The target was a flavodoxin-like domain-containing protein.

Target sequence: MKILVAFYSKTGRTKKVANMIAAHLNADIEEISEIKNRGGKIGSFFSAGKDALLKKTSEIKKTAKDPSDYDVVVIGSPTWVGNICPAIRTYLKENKFKKVAFFITHGGGPGKILSEMEKLGGKPIATLEVRDKKVEDKNSKENIEKFCEKINLIRI

Starting minibinder sequence: MLEYIVSYIRDFLEMGPESDKDFEMGLNFVRDIAREYFKRTYGIKNYTEEMLLSQPNLREAYQLILRGRERVRRRRQ

A model of the two together, with the target as the first chain:
Amino acid sequence: MKILVAFYSKTGRTKKVANMIAAHLNADIEEISEIKNRGGKIGSFFSAGKDALLKKTSEIKKTAKDPSDYDVVVIGSPTWVGNICPAIRTYLKENKFKKVAFFITHGGGPGKILSEMEKLGGKPIATLEVRDKKVEDKNSKENIEKFCEKINLIRI
Amino acid sequence: MLEYIVSYIRDFLEMGPESDKDFEMGLNFVRDIAREYFKRTYGIKNYTEEMLLSQPNLREAYQLILRGRERVRRRRQ
Repeated sequence: MKILVAFYSKTGRTKKVANMIAAHLNADIEEISEIKNRGGKIGSFFSAGKDALLKKTSEIKKTAKDPSDYDVVVIGSPTWVGNICPAIRTYLKENKFKKVAFFITHGGGPGKILSEMEKLGGKPIATLEVRDKKVEDKNSKENIEKFCEKINLIRI
Repeated sequence: MLEYIVSYIRDFLEMGPESDKDFEMGLNFVRDIAREYFKRTYGIKNYTEEMLLSQPNLREAYQLILRGRERVRRRRQ
């Protein structure tokens, strides 16, 4: 069984979770990159938030790994303004998946992000949410492990 | 749409904006969201500032930015 972890990360917090998941699953990993440069720190903050809130997509760089080659694709997004980040919205819309699982990171709450990801990518076999500031906490690591165990049960 | 705009503006303020240009970017964000909100919800193309301030979440987000700008201006004195 082949597993891919595909994610977007701006500040590195979602990337930390993605790396932990990929290590547990012995999965391939790919970081999704936007083509757009959003300008300076404050300008990019508001540009990204507006796109996320308005449910816009953002063009992404060509991926090195084709999700159709994988039995399970684990897709990770930060939560921006209660929603999927634009790059992951593009990834979900442009690809079809045999089986999916979702994970998200958030600062103030998950919002509607998991239900939006399901609408775009299909019903997930597992979901995980992790608070940004608690990625390294024992409780978060245990929840990551349980999420991975749920996915591993499908391997058979 | 409007549930997270106030928390988003609080995050902006924690980034430490210092110039009037920084705060104007925030005000324009709230105006852009307001424009889209009234367009999608009511079909209104010619929204006004009074309409923005009539919506609690938009009003609070807008006022937070103004208060933040005032706080920074006072620190320069």

Every structure and binding outcome here came from computation rather than experiment.

We began with E36M, which left predicted binding unaffected. The binder's E36, in helix 2, had rested against target L54. Methionine kept that contact and also reached target K50, while binder E14 formed a salt bridge with target K133. None of this added up to a gain, so the starting design remained the baseline.

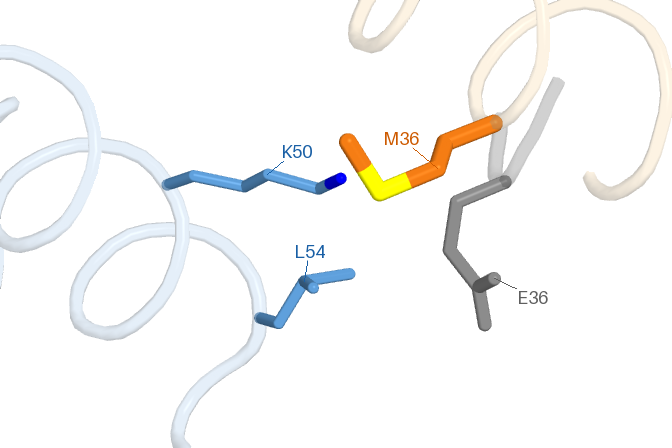
E36M beside target K50 and L54, with the old side chain in gray, the new one in orange and target residues in blue. Only one of the repeated predictions is pictured each time, with dashes for its possible hydrogen bonds; a bond that most other predictions lack is treated as absent in the text.

With F29M+I33R, predicted binding went down sharply, and the mutant could not be placed reliably on the target. In helix 2, F29 had lain against target F46, G49 and K50, and I33 against K50, L53 and L54. Removing a ring and bringing a positive charge near a lysine and leucines could both have hurt, but their effects could not be separated.

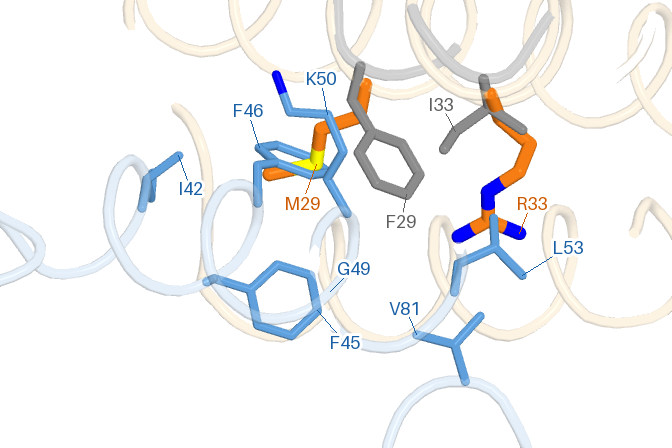
F29M+I33R laid onto the earlier design's pose, near target F46, K50 and L53.

Under E3Y+P17F, the modelled interface became weaker. Binder position 3 had no lasting contact with the target as either glutamate or tyrosine. At loop position 17, phenylalanine reached target K41 and I42, which proline had not done. The contacts did not explain the loss, and we stayed with the baseline.

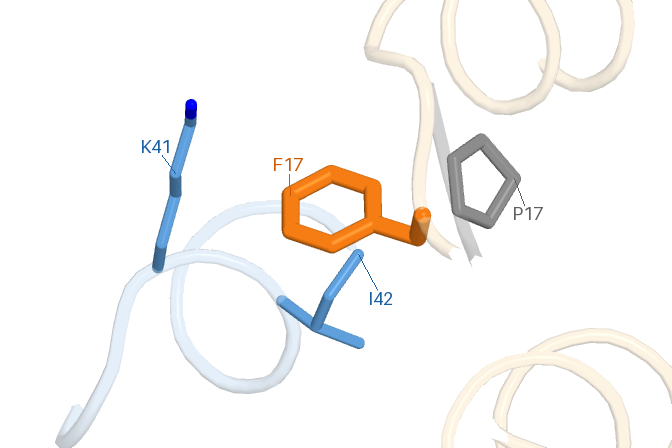
P17F with target K41 and I42.

Predicted engagement of the target by the E36L mutant persisted essentially unchanged. Leucine touched target L54 just as glutamate had, and binder E14 again paired with target K133. Together with the methionine result, this suggested that extra hydrophobicity at position 36 offered little, and the change was not kept.

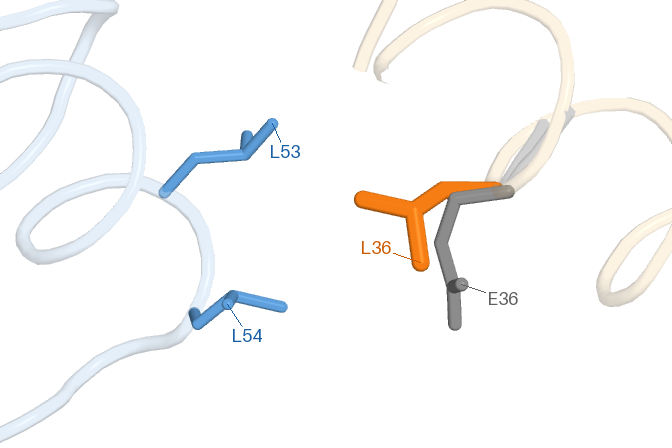
E36L near target L53 and L54, with the old binder laid onto the new pose.

For Y8V+R40M, predicted affinity was lower than the baseline's. Y8, in helix 1, had hydrogen-bonded to the backbone of target F45 and G49 and nestled against those residues and V81. Valine, short and lacking a hydroxyl, retained only the F45 contact. Binder R40 had merely grazed target L54, and methionine made no consistent contact. Losing the tyrosine seemed the likelier cause, although it was not tested alone.

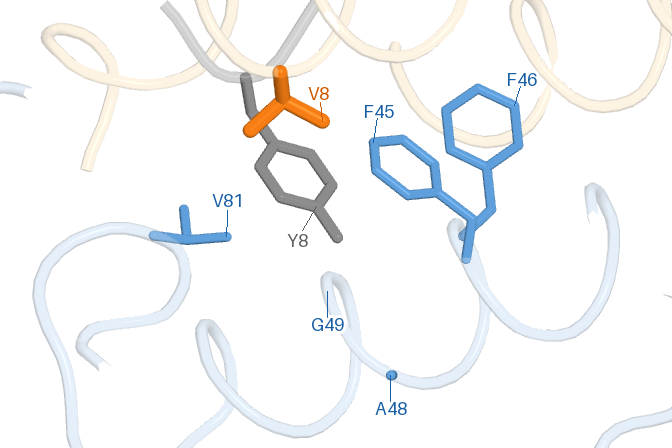
Y8V among target F45, G49 and V81.

The calculations placed D11Q level with the baseline. Aspartate and glutamine both leaned on target F45 from helix 1. Dropping the charge and lengthening the side chain slightly found no new partner, and aspartate stayed.

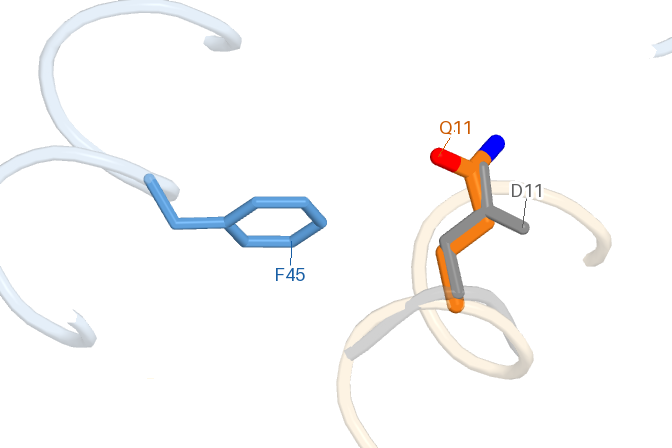
D11Q beside target F45.

Next we examined M25F, and modelled binding was about the same. In helix 2, M25 had covered target I42 and F46. Phenylalanine touched both and added G43. This hydrophobic patch apparently had room for a ring, but the broader contact brought no clear benefit and was not adopted.

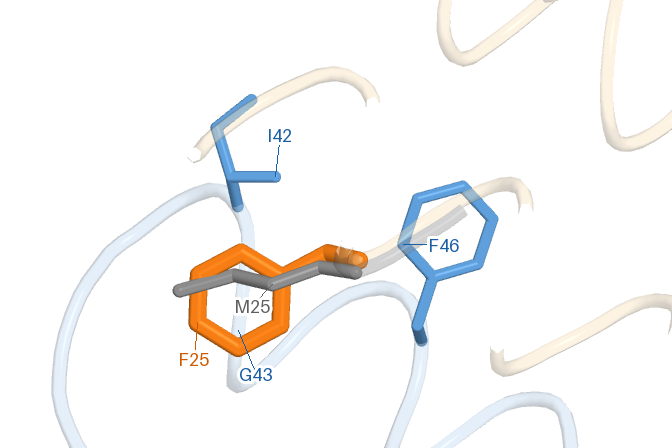
M25F against target I42, G43 and F46.

With E3K, predicted binding stayed put. Neither side chain held a contact with the target, so reversing the charge near the binder's N-terminus probably had little to act on. The baseline kept its glutamate.

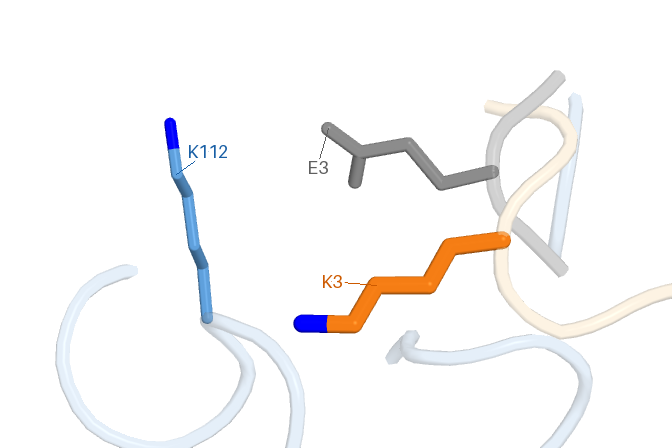
E3K shown with target K112.

Under Y4F+F12L, the interface was expected to be weaker. F4 sat against target V81, G82 and G111, as Y4 had, and L12 met target I42, F45 and F46, as F12 had. Elsewhere, binder D11 lost touch with F45 and binder M25 with I42. The packing may have shifted subtly, but neither the missing hydroxyl nor the missing ring could be blamed alone.

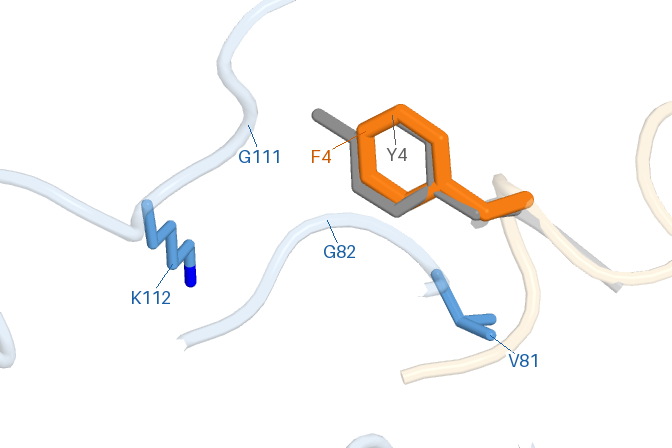
Y4F with target V81, G82, G111 and K112.

Modelled engagement by the F12I+P17I mutant intensified greatly, and it became the baseline. In helix 1, I12 held on to target F45 and F46 but gave up I42. In the following loop, I17 took up I42 and F46, where proline had made no stable contact. The isoleucines appeared to share a hydrophobic ridge that suited their branched, nonpolar side chains.

The surrounding interface shifted too. Binder Y8 reached target W80, E14 formed a salt bridge with K133, and D22 settled against G43. Meanwhile, binder I9, D11 and M15 let go of target F46, F45 and K41, respectively. This mutant alone could not divide the credit between its changes.

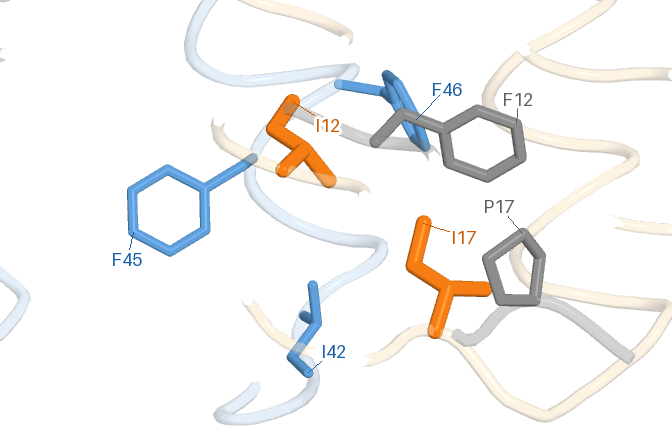
F12I+P17I against target I42, F45 and F46.

For I5Q, computed affinity was lower than that of the new baseline. I5, in helix 1, had only brushed target L53 and V81. Glutamine pressed against V81, and binder M25 and E36 picked up target F46 and L53, respectively, but binder M1 and I33 both lost L53. A polar amide may have unsettled this nonpolar corner, so we kept isoleucine.

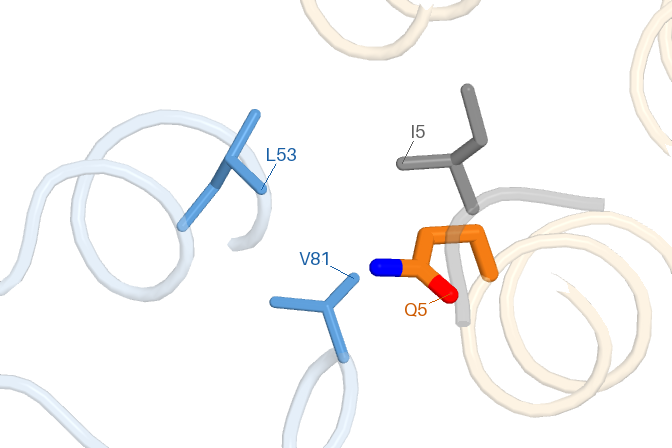
I5Q near target L53 and V81.

The prediction put Y4L+G26M far below the baseline, with no dependable binding pose. Y4 had lain across target V81, G82 and G111, and binder G26, in helix 2, had just skimmed target F46. Leucine may have covered those target loops poorly, or methionine may have crowded the space that glycine left open. Either remained possible.

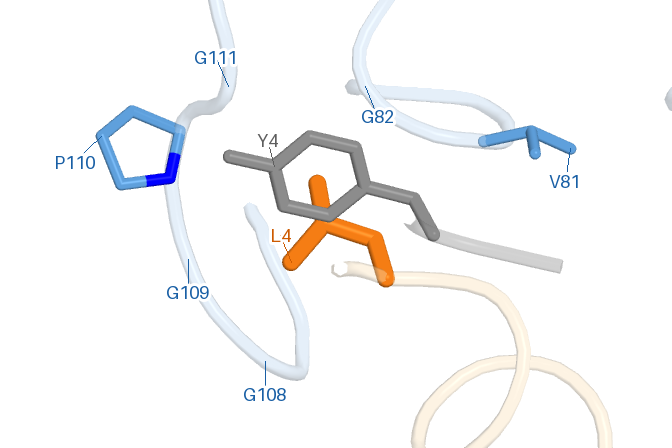
Y4L with target V81, G82 and G108 through G111.

We then examined M25I, which diminished predicted binding. In this baseline, M25 lay against target G43, whereas isoleucine contacted F46 instead. Methionine and the earlier phenylalanine had both been able to reach G43, so the shorter, beta-branched side chain may have been a poorer fit, though phenylalanine had been tested in the starting design.

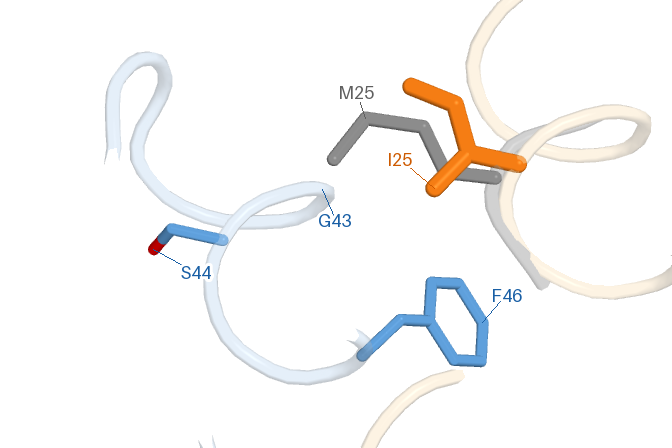
M25I near target G43, S44 and F46.

With the reversion I12F, predicted binding fell steeply. Phenylalanine regained target I42 alongside F45 and F46, binder Y8 and I9 picked up F46, and M15 recovered K41. However, binder I17 lost F46, and D22 and M25 both lost G43. This isolated position 12: with I17 present, isoleucine mattered greatly, probably because the bulkier ring kept neighbouring residues from seating against the target. I12 stayed.

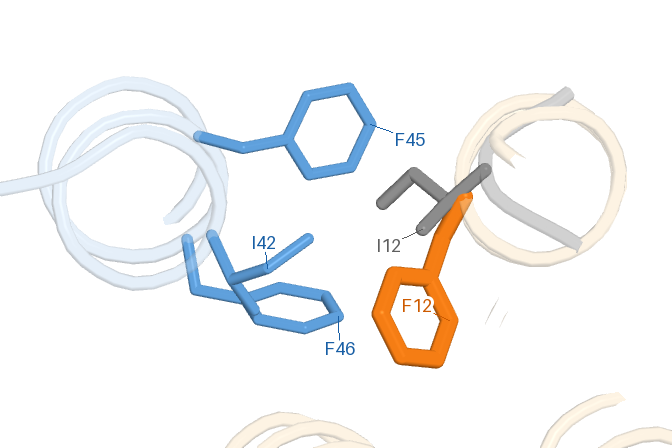
I12F with target I42, F45 and F46, the old binder laid onto the new pose.

Under M25R+E36R, the modelled interface weakened. R25 only grazed target G40, G43 and F46, replacing methionine's closer fit on G43, while R36 still touched target L54. Position 36 had tolerated other changes, which pointed tentatively to position 25, although added positive charge near this lysine-rich surface could have counted at either site.

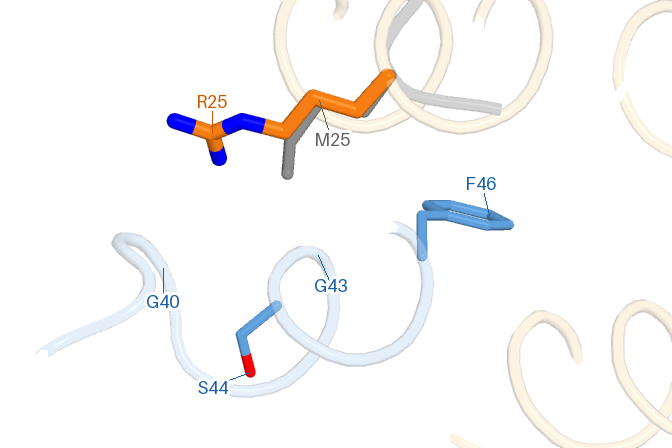
M25R near target G40, G43, S44 and F46.

Predicted engagement by the D11W mutant intensified, and it became the baseline. D11 had by now been making only glancing contact with target G107 and G108. Tryptophan lay against target F45 and G107 and hydrogen-bonded to target D132. Its indole offered both a broad surface and an NH donor, which plausibly let it span a gap that glutamine had not bridged in the starting design.

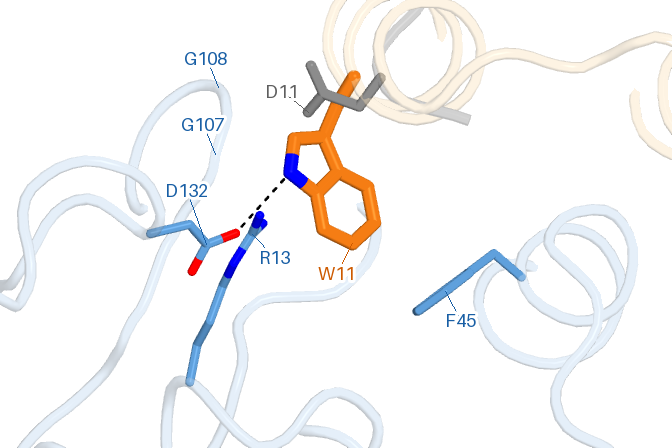
D11W with target R13, F45, G107, G108 and D132.

For M1K+I33M, expected affinity was lower than the baseline's. Binder M1 had rested on target L53, whereas lysine lost that contact and came close to the likewise positive target K112. M33 kept I33's contact with L53 and added target K50. Repulsion and lost packing at the N-terminus were a reasonable explanation, but I33M could also have contributed.

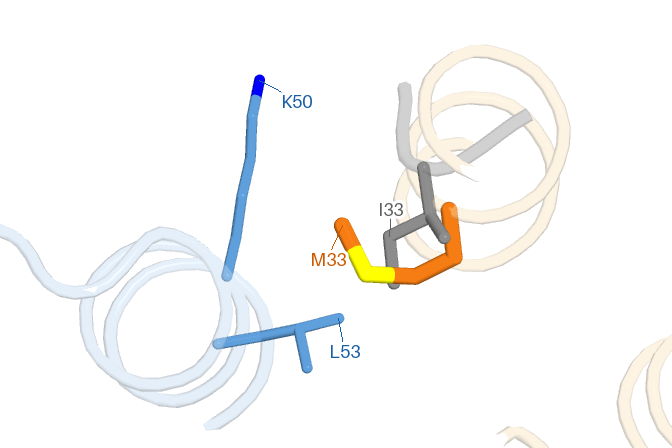
I33M beside target K50 and L53.

The calculations placed F29Y far below the baseline. F29 had sat against target F46 and K50, and tyrosine kept both while adding G49, so the contacts alone did not explain the drop. The only chemical difference was a hydroxyl, which may have been crowded or buried without a hydrogen-bond partner. Phenylalanine stayed.

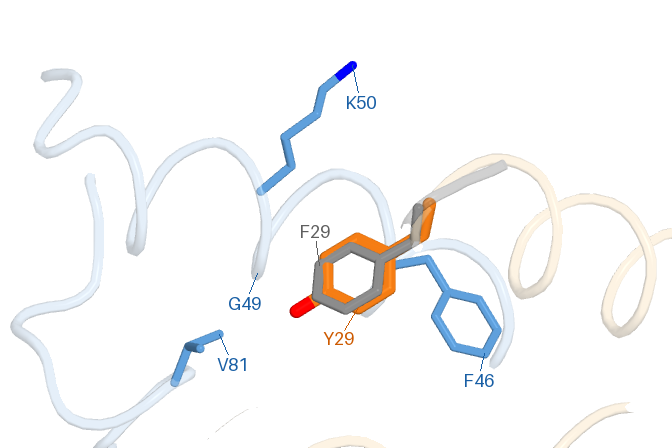
F29Y among target F46, G49, K50 and V81.

The best design overall carried D11W+F12I+P17I. It was predicted to bind far better than the starting design, with a confidently modelled interface.

Final sequence: MLEYIVSYIRWILEMGIESDKDFEMGLNFVRDIAREYFKRTYGIKNYTEEMLLSQPNLREAYQLILRGRERVRRRRQ

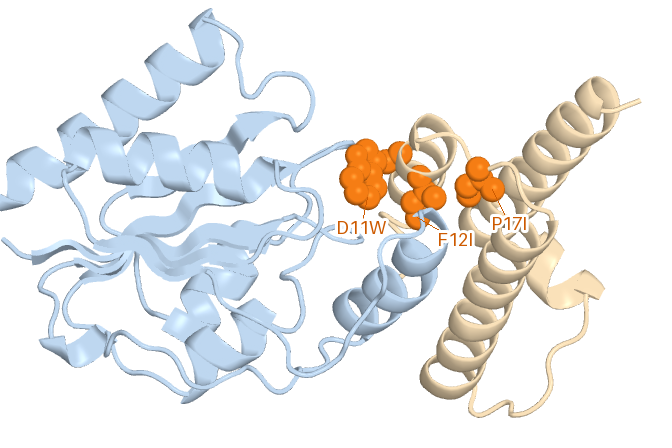
The whole final complex, with the target in pale blue, the binder in pale orange and the side chains that differ from the start as orange spheres.

The predictions favored a binder that fitted closely around the target's hydrophobic I42, F45 and F46. On the binder, that meant isoleucine at 12, paired with isoleucine at 17, with M15 alongside and an unmodified phenylalanine at 29 against target F46 and K50. Tryptophan at 11 extended the interface to target G107 and D132. The best design also retained Y8, hydrogen-bonded to the target backbone at F45 and G49, and Y4, lying over target V81, G82 and G111, although these tyrosines were only ever changed alongside other residues.

Around that core, the models favored nonpolar M1, I5 and I33 near target L53, and methionine at 25 against target G43. Binder E14 and D32 supplied negative partners for target K133 and K50, while positions 3 and 36 tolerated the changes tested singly.

The clearest things to avoid were phenylalanine at 12 alongside I17, tyrosine at 29, glutamine at 5 and isoleucine at 25. Paired changes also cautioned against shrinking the tyrosines, enlarging G26 or adding positive charge near the target's lysines. Throughout, an extra contact was no guarantee of better predicted binding, and how a side chain fitted with its neighbours seemed to matter more.